The target is a DUF503 domain-containing protein from Calditerrivibrio nitroreducens. The binder is a nanobody, a single antibody domain that reads its target mainly through three loops, CDR1 to CDR3. Every structure and binding outcome here is computed, not measured in a laboratory.

Target sequence: MLIGSLLLKMNIPAARTLKDKRSVINSLKAKLRNKFNVSVAEVGDKDFWQSAEIAIVVVGDESALIDSQLQEVIKFVENTRDAFIVDIQQEIF
Starting binder: QVQLQESGGGLVQAGGSLRLSCAASGSIYEIQSYGWYRQAPGKQRELVAHSSSVGRTYYADSVKGRFTISRDNAKNTVYLQMNSLKPEDTAVYYCNALIYGADGRNLGYWGQGTQVTVSS

In silico complex, binder last:
Amino acid sequence: MLIGSLLLKMNIPAARTLKDKRSVINSLKAKLRNKFNVSVAEVGDKDFWQSAEIAIVVVGDESALIDSQLQEVIKFVENTRDAFIVDIQQEIF
Amino acid sequence: QVQLQESGGGLVQAGGSLRLSCAASGSIYEIQSYGWYRQAPGKQRELVAHSSSVGRTYYADSVKGRFTISRDNAKNTVYLQMNSLKPEDTAVYYCNALIYGADGRNLGYWGQGTQVTVSS
Repeated sequence: MLIGSLLLKMNIPAARTLKDKRSVINSLKAKLRNKFNVSVAEVGDKDFWQSAEIAIVVVGDESALIDSQLQEVIKFVENTRDAFIVDIQQEIF
Repeated sequence: QVQLQESGGGLVQAGGSLRLSCAASGSIYEIQSYGWYRQAPGKQRELVAHSSSVGRTYYADSVKGRFTISRDNAKNTVYLQMNSLKPEDTAVYYCNALIYGADGRNLGYWGQGTQVTVSS
């Protein structure tokens, strides 16, 4: 059993309130769950209007397949109009 | 290993122009996106401009119409053309890139920063 994880640090430059940020982040989480078989949660910077940390996790039994799935997730997030990836930490264990 | 190196900062009079460059080197398969950030003394770092893998660009409202991000994929380099500079643009400018390395890892990288100082 292998676990693939992404920790994404996101910037949401148009957010002016926590409600604005939560709308953007909740929409992103829903789209990720709809398109991919992933677990996703906001795990950091919850009190900041323009910053969020998002964790994404998949399970599998081959690291090459997990890596391919995580790359598709990253490209999907990079197409998001309202949020920008600032940093990535990817692990497979 | 991947490294980012900024260049092109310096001292310039208000109304002037500078062009920042950021060259990525190392074992690179693909650069997914570039960003330019800046941090002025006593302020938080802010996103100035971003260029995504699908060709979308973003500019902060404070720099729209004055700054242009561009990339040269053959050289693994991103540029920030800064025109009509104002004293308020004074900051350390940082290059950020999301890079898919030849080792199959996808990571975010930061340069060490380059100082831009705009005198009145």

Residues are numbered sequentially along each chain. In the modelled complex, the binder sits across a target strand running from Phe84 to Ile92 and a neighbouring helix bearing Asp67, Gln71, Ile74 and Glu78. From CDR1, binder Ser33 hydrogen-bonds to target Glu78. From CDR2, His50 and Tyr58 pack on Phe84, while Arg56 hydrogen-bonds to the backbone of Asn79 but lies close to Arg81, a like charge. In CDR3, Leu98 packs on Ile85 and Ile88, Tyr100 hydrogen-bonds to Asp67, and Asn106 hydrogen-bonds to Gln71. Framework residues Tyr37 and Trp110 pack on Val86, and Leu47 on Phe84.

Each variant below is compared with the incumbent, the best design so far. The starting design is the first incumbent. Try to answer each question before reading on.

## Variant 1: L98Y

Is L98Y, in CDR3, an upgrade?

Prediction: No, a steep downgrade; the incumbent stays.

Leu98 packs on target Ile85 and Ile88. With Tyr98, the model finds no placement it trusts. A likely reason is size: the bulkier aromatic ring may not fit where leucine does.

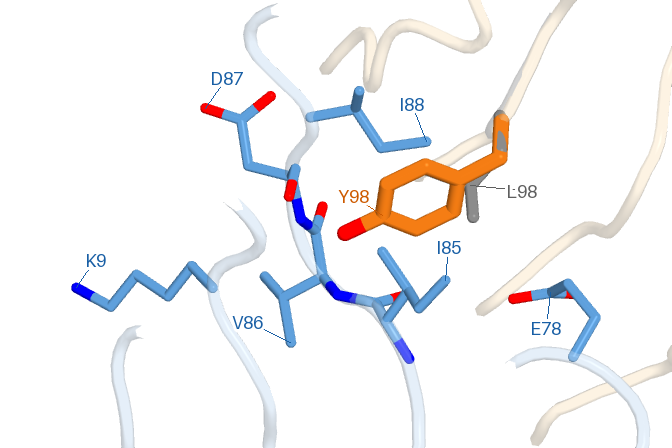
L98Y laid onto the earlier design's pose, near target Ile85, Val86 and Ile88, with the old side chain gray, the new one orange and target residues blue. In every panel, a dashed line is a polar contact in that particular model; some don't hold up in repeat predictions, and the text doesn't count them.

## Variant 2: Y100L

Assess whether Y100L, in CDR3, damages binding to the target.

Prediction: It doesn't; binding is about stable, and the incumbent stays.

Tyr100 hydrogen-bonds to target Asp67 and packs on Gln71. Leu100 cannot make that hydrogen bond and only grazes Gln71. The modelled binding seems to depend little on either contact.

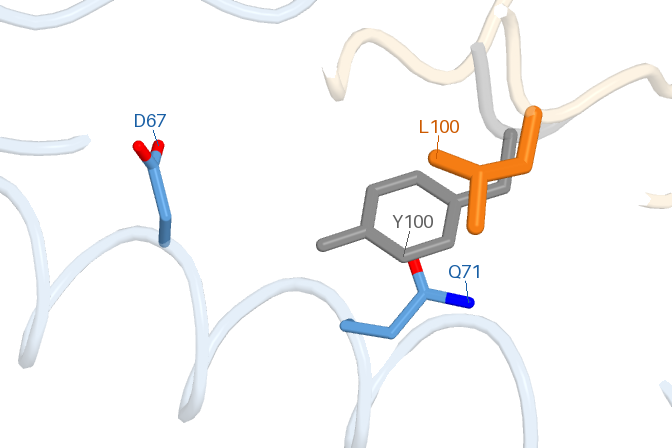
Y100L beside target Asp67 and Gln71.

## Variant 3: Y100W

If you tried Y100W in the binder, what outcome for binding would you anticipate?

Prediction: Essentially no change; the incumbent stays.

Trp100 keeps the packing on target Gln71 but loses the hydrogen bond to Asp67. Another large aromatic ring preserves the contact without adding to it, which may be why little changes.

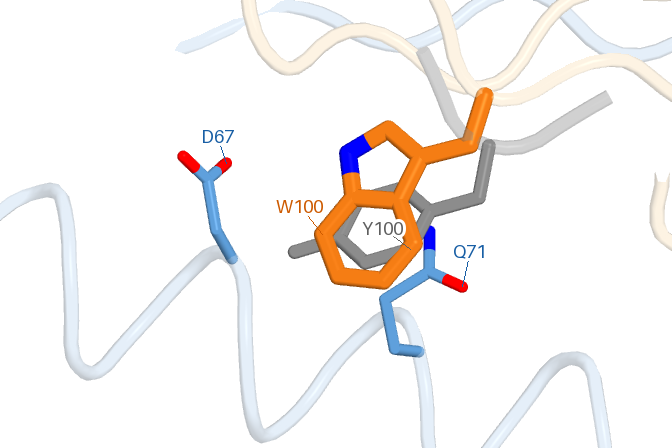
Y100W beside target Asp67 and Gln71.

## Variant 4: Y100N

What is Y100N likely to do to binding?

Prediction: Likely next to nothing; the incumbent stays.

Asn100 is small and polar, and it holds no steady contact with the target, so both the Asp67 hydrogen bond and the Gln71 packing go. As with leucine and tryptophan, the loss costs little, which suggests that this position is tolerant in this design.

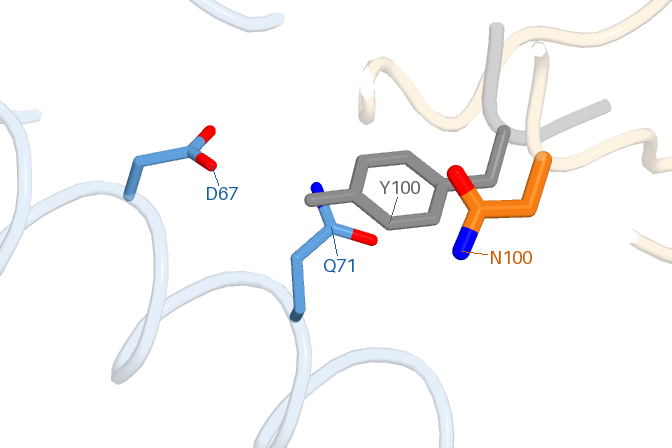
Y100N beside target Asp67 and Gln71.

## Variant 5: L98T

Will L98T, in CDR3, let the binder engage the target more strongly?

Prediction: No, about as strongly; the incumbent stays.

Thr98 still packs on target Ile85 and Ile88, as Leu98 does. It is smaller than leucine and part polar, yet it keeps the same neighbours, which probably explains the level result.

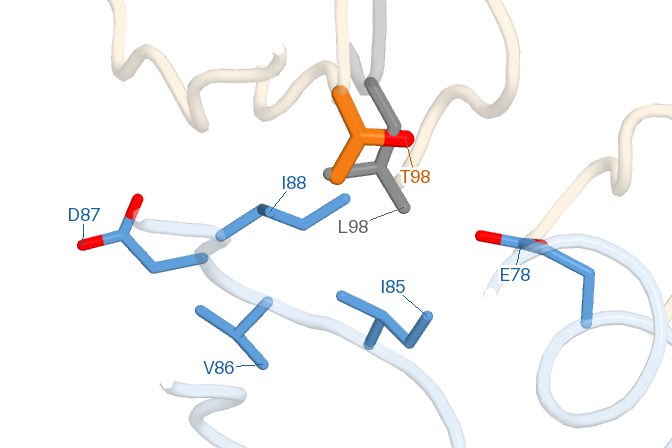
L98T beside target Ile85, Val86 and Ile88.

## Variant 6: Y58V

Is Y58V, in CDR2, an upgrade?

Prediction: No, more of a sidegrade; the incumbent stays.

Tyr58 packs on target Pro13 and Phe84; the smaller Val58 keeps only Pro13. Elsewhere, binder Asn106 loses its hydrogen bond to Gln71, while binder Gln44 gains packing on Phe48 and Leu98 on Glu78. These gains may offset the losses.

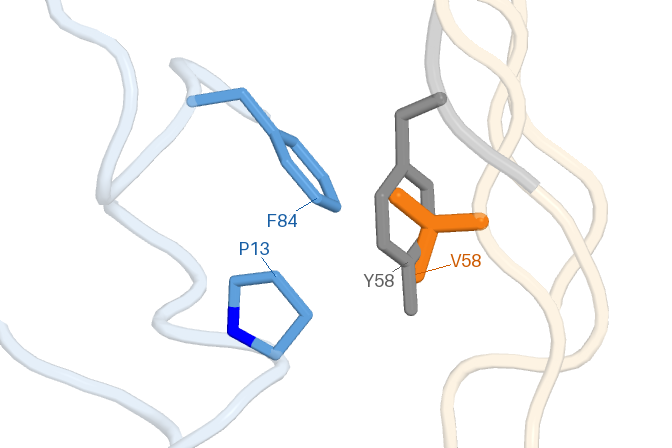
Y58V beside target Pro13 and Phe84.

## Variant 7: L98F

Assess whether L98F damages binding to the target.

Prediction: It does; binding suffers badly, and the incumbent stays.

The model again finds no dependable placement, so the packing of Leu98 on target Ile85 and Ile88 has no trusted replacement. Phe98 is as greasy as leucine but larger. Since Tyr98 fares equally badly and the smaller Thr98 does not, aromatic bulk is the likely problem.

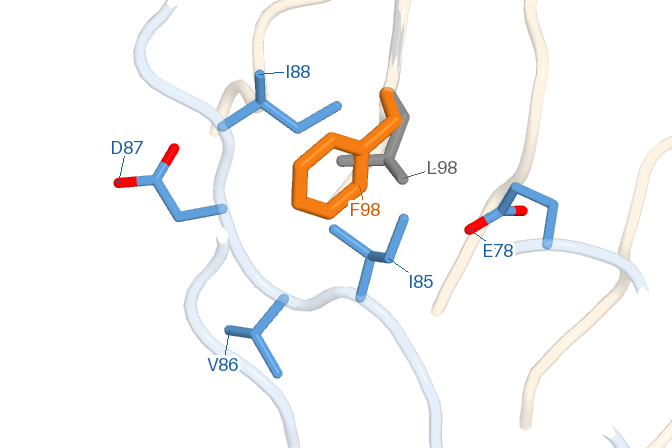
L98F laid onto the earlier design's pose, near target Ile85, Val86 and Ile88.

## Variant 8: G104L

If you tried G104L, in CDR3, what outcome for binding would you anticipate?

Prediction: Essentially no change; the incumbent stays.

Gly104 only grazes target Asp67, Gln71 and Gln90. Leu104 adds a greasy side chain but still only grazes Asp67 and Gln90. With polar neighbours, it probably finds little to pack against.

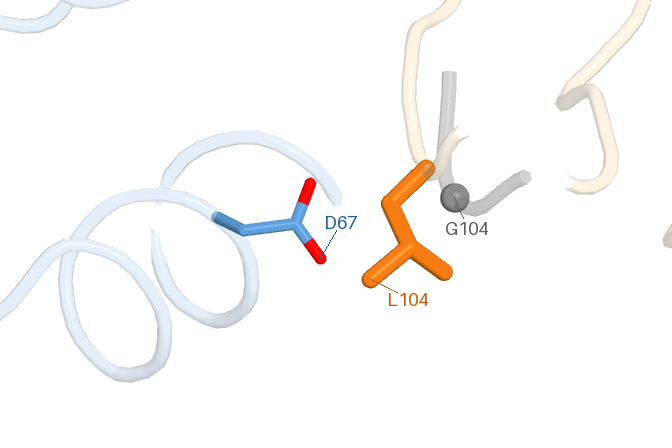
G104L near target Asp67.

## Variant 9: G108V

What is G108V, late in CDR3, likely to do to binding?

Prediction: Likely enhance it, by a large margin; this variant becomes the incumbent.

Gly108 has no side chain and merely skims target Asp87 and Ile88. Val108 packs on Val86, Asp87 and Ile88, so added greasy surface probably contributes. The surroundings shift too: binder Ser52 and Ser53 gain hydrogen bonds to Asn79, while Asn96 loses its bond to the backbone of Val86. Leu98 trades Ile85 for Glu78.

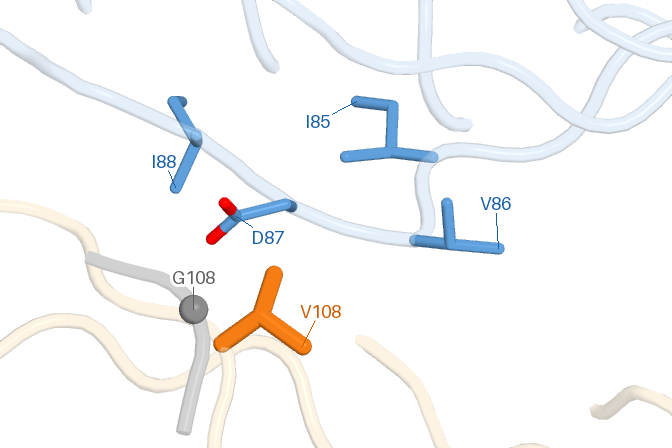
G108V beside target Val86, Asp87 and Ile88.

## Variant 10: G104Q

Will G104Q, now alongside Val108, let the binder engage the target more strongly?

Prediction: No, about as strongly; the incumbent stays.

Gly104 grazes target Gln90, and Gln104 grazes Asp67 and Gln90. A longer polar side chain could in principle hydrogen-bond here, but the model shows no such bond, in keeping with the flat result.

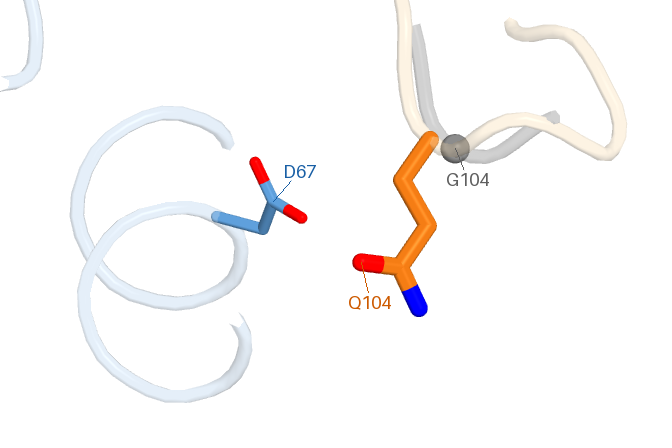
G104Q near target Asp67.

## Variant 11: Y100H

Is Y100H an upgrade on the incumbent with Val108?

Prediction: Yes, an upgrade; this variant becomes the incumbent.

In this incumbent, Tyr100 packs on target Gln71 and no longer bonds to Asp67. His100, a smaller and more polar ring, keeps the Gln71 packing, and binder Gln32 gains packing on Glu78. These modest changes do not clearly explain the gain.

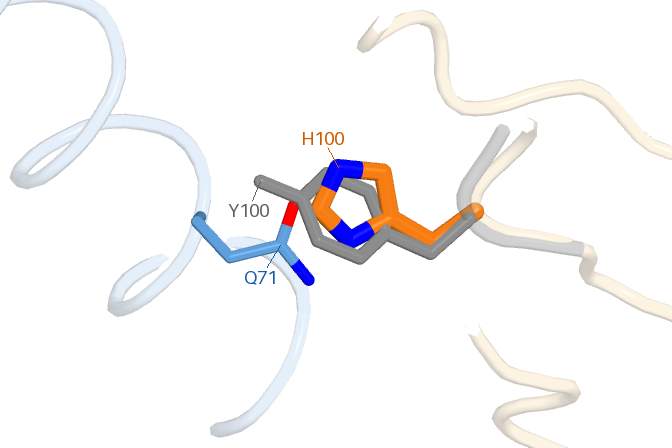
Y100H beside target Gln71.

## Variant 12: V108W

Assess whether V108W damages binding to the target.

Prediction: It does; binding suffers badly, and the incumbent stays.

Val108 packs on target Val86 and Asp87. With Trp108, the model has no placement it can stand behind. Tryptophan is also greasy, so its much greater size is the likelier culprit.

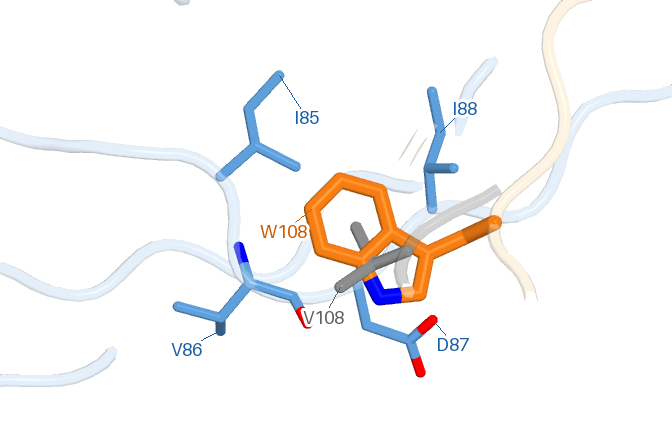
V108W near target Val86, Asp87 and Ile88.

## Variant 13: S53K

If you tried S53K, in CDR2, what outcome for binding would you anticipate?

Prediction: A steep decline; the incumbent stays.

Ser53 hydrogen-bonds to target Glu78 through both backbone and side chain, and to Asn79. Lys53 holds no steady contact, despite a charge opposite to Glu78's. Binder Ser52 and Arg56 also lose their bonds to Asn79, and His100 its packing on Gln71. A new salt bridge from binder Arg105 to Asp67 does not make up for this. The long side chain probably disturbs a close-fitting area.

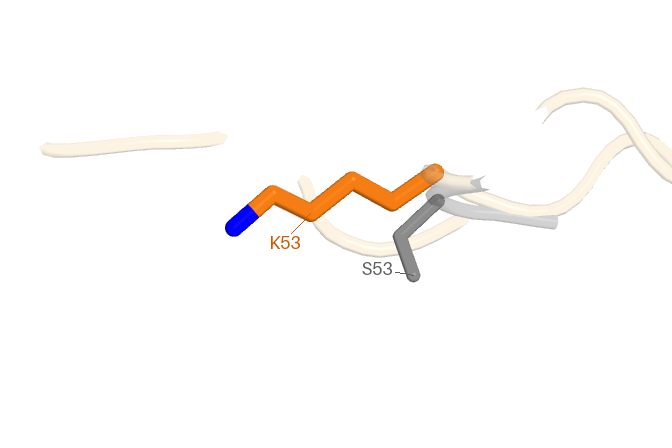
S53K, with the old binder laid onto the new pose and no target residue close enough to be drawn.

## Variant 14: Y58W

What is Y58W likely to do to binding?

Prediction: Likely next to nothing; the incumbent stays.

Trp58 packs on target Pro13 and Phe84, just as Tyr58 does. One large aromatic ring replaces another, which fits the level outcome. The packing of binder Gln32 on Glu78 disappears without evident cost.

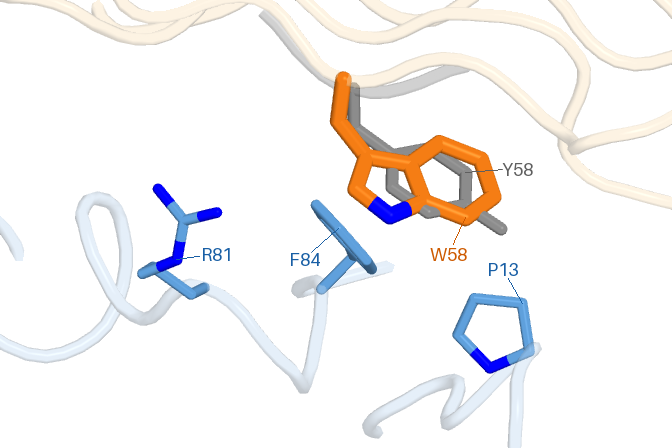
Y58W beside target Pro13, Arg81 and Phe84.

## Variant 15: N106F

Will N106F, in CDR3, let the binder engage the target more strongly?

Prediction: Yes, more strongly; this variant becomes the incumbent.

The side chain of Asn106 hydrogen-bonds to target Gln71 and Gln90 and packs on Ile74. Phe106 gives up those side-chain bonds but packs on Gln71, Ile74 and Lys75, while its backbone bonds to Gln71 and Gln90. Binder Arg105 also forms a salt bridge with Asp67. The broader greasy contact probably helps, even though Ser52 and Ser53 lose their bonds to Asn79.

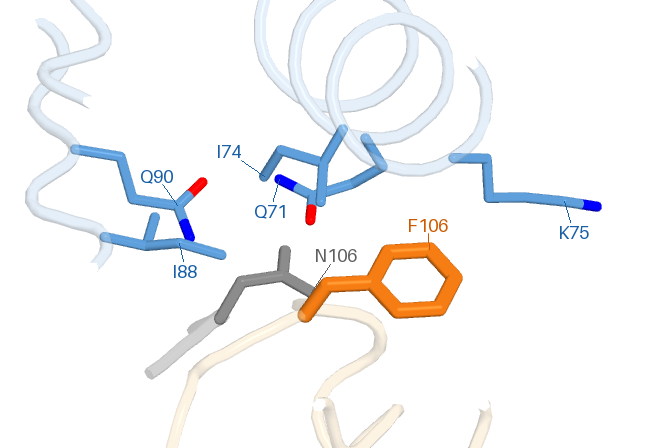
N106F beside target Gln71, Ile74, Lys75 and Gln90.

## Variant 16: F106V

Is F106V an upgrade?

Prediction: No, a downgrade; the incumbent stays.

Val106 still packs on target Gln71 and Ile74 but loses Lys75 and both backbone hydrogen bonds. Binder Arg105 loses its salt bridge with Asp67. Valine is greasy too, so the smaller side chain's reduced reach is a plausible reason.

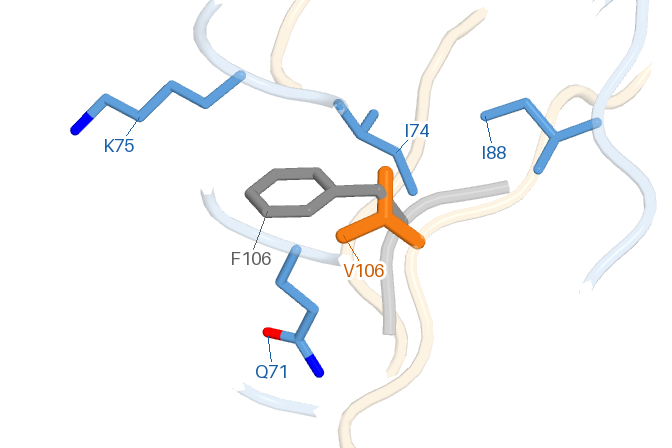
F106V beside target Gln71, Ile74 and Lys75.

## Variant 17: S33T

Assess whether S33T, in CDR1, damages binding to the target.

Prediction: It doesn't; binding is about stable, and the incumbent stays.

Ser33 packs on target Glu78, and so does Thr33. The two side chains share a hydroxyl group and differ by one methyl, so a similar result is unsurprising.

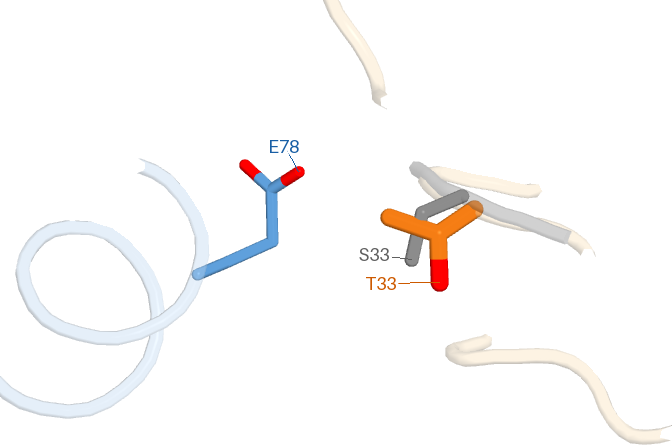
S33T beside target Glu78.

## Variant 18: R56N

If you tried R56N, in CDR2, what outcome for binding would you anticipate?

Prediction: Essentially no change; the incumbent stays.

Arg56 hydrogen-bonds to the backbone of target Asn79 and packs on Arg81, a like charge. Asn56 only grazes Arg81. Binder Ser53 loses its bonds to Glu78, while Ser33 gains one. Relief from the charge clash may balance the lost contacts.

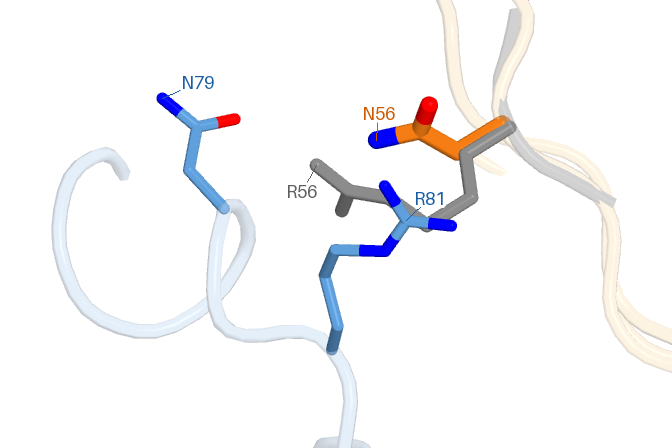
R56N beside target Asn79 and Arg81.

## Variant 19: L107S

What is L107S, in CDR3, likely to do to binding?

Prediction: Likely next to nothing; the incumbent stays.

Leu107 packs on target Ile88, whereas the smaller, polar Ser107 only grazes it. Binder Arg56 gains a hydrogen bond to Asn79, which may compensate.

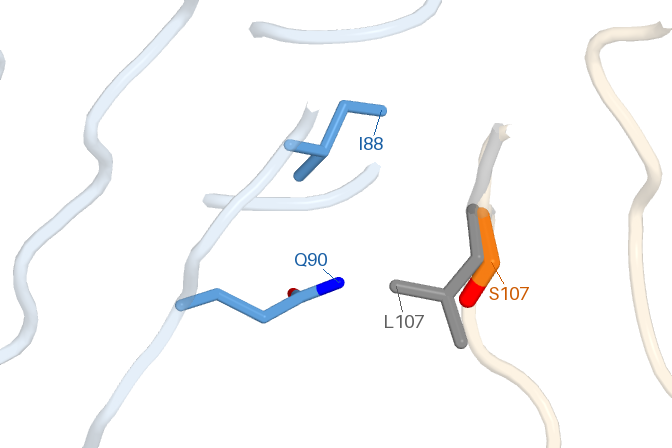
L107S beside target Ile88 and Gln90.

## The best design

The overall best is the starting design with G108V/Y100H/N106F, predicted to bind far better than the start.

Final binder: QVQLQESGGGLVQAGGSLRLSCAASGSIYEIQSYGWYRQAPGKQRELVAHSSSVGRTYYADSVKGRFTISRDNAKNTVYLQMNSLKPEDTAVYYCNALIHGADGRFLVYWGQGTQVTVSS

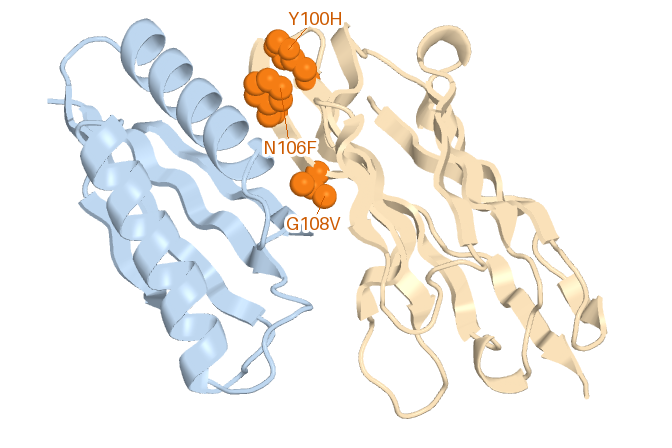
The whole final complex, with the target pale blue, the binder pale orange and the side chains that differ from the start shown as orange spheres.

## What this target wants from a binder

The predictions favor a compact greasy side chain at binder position 108, against target Val86, Asp87 and Ile88. Valine far outperforms glycine there, while tryptophan fails. At 106, they favor a broad aromatic ring over Gln71, Ile74 and Lys75: phenylalanine beats both asparagine and valine.

Position 98 accepts leucine or threonine, but avoid the aromatic rings of tyrosine and phenylalanine. At 53, keep the small, hydrogen-bonding serine near Glu78 and Asn79, and avoid lysine.

At 100, histidine is favored over tyrosine once Val108 is present, for reasons the contacts leave unclear. Leucine, tryptophan and asparagine made little difference there, but they were tried only before Val108 arrived.

Positions 33, 56, 58, 104 and 107 tolerate the substitutions tried, so they offer room for change more than obvious gains. Tyr37, Leu47, His50 and Trp110 also line the modelled interface, but they were never varied, so their importance remains open.

Overall, the predictions favor well-fitted greasy contacts along the target's strand and helix, with small polar groups near Glu78. Extra bulk helps only where there is room for it.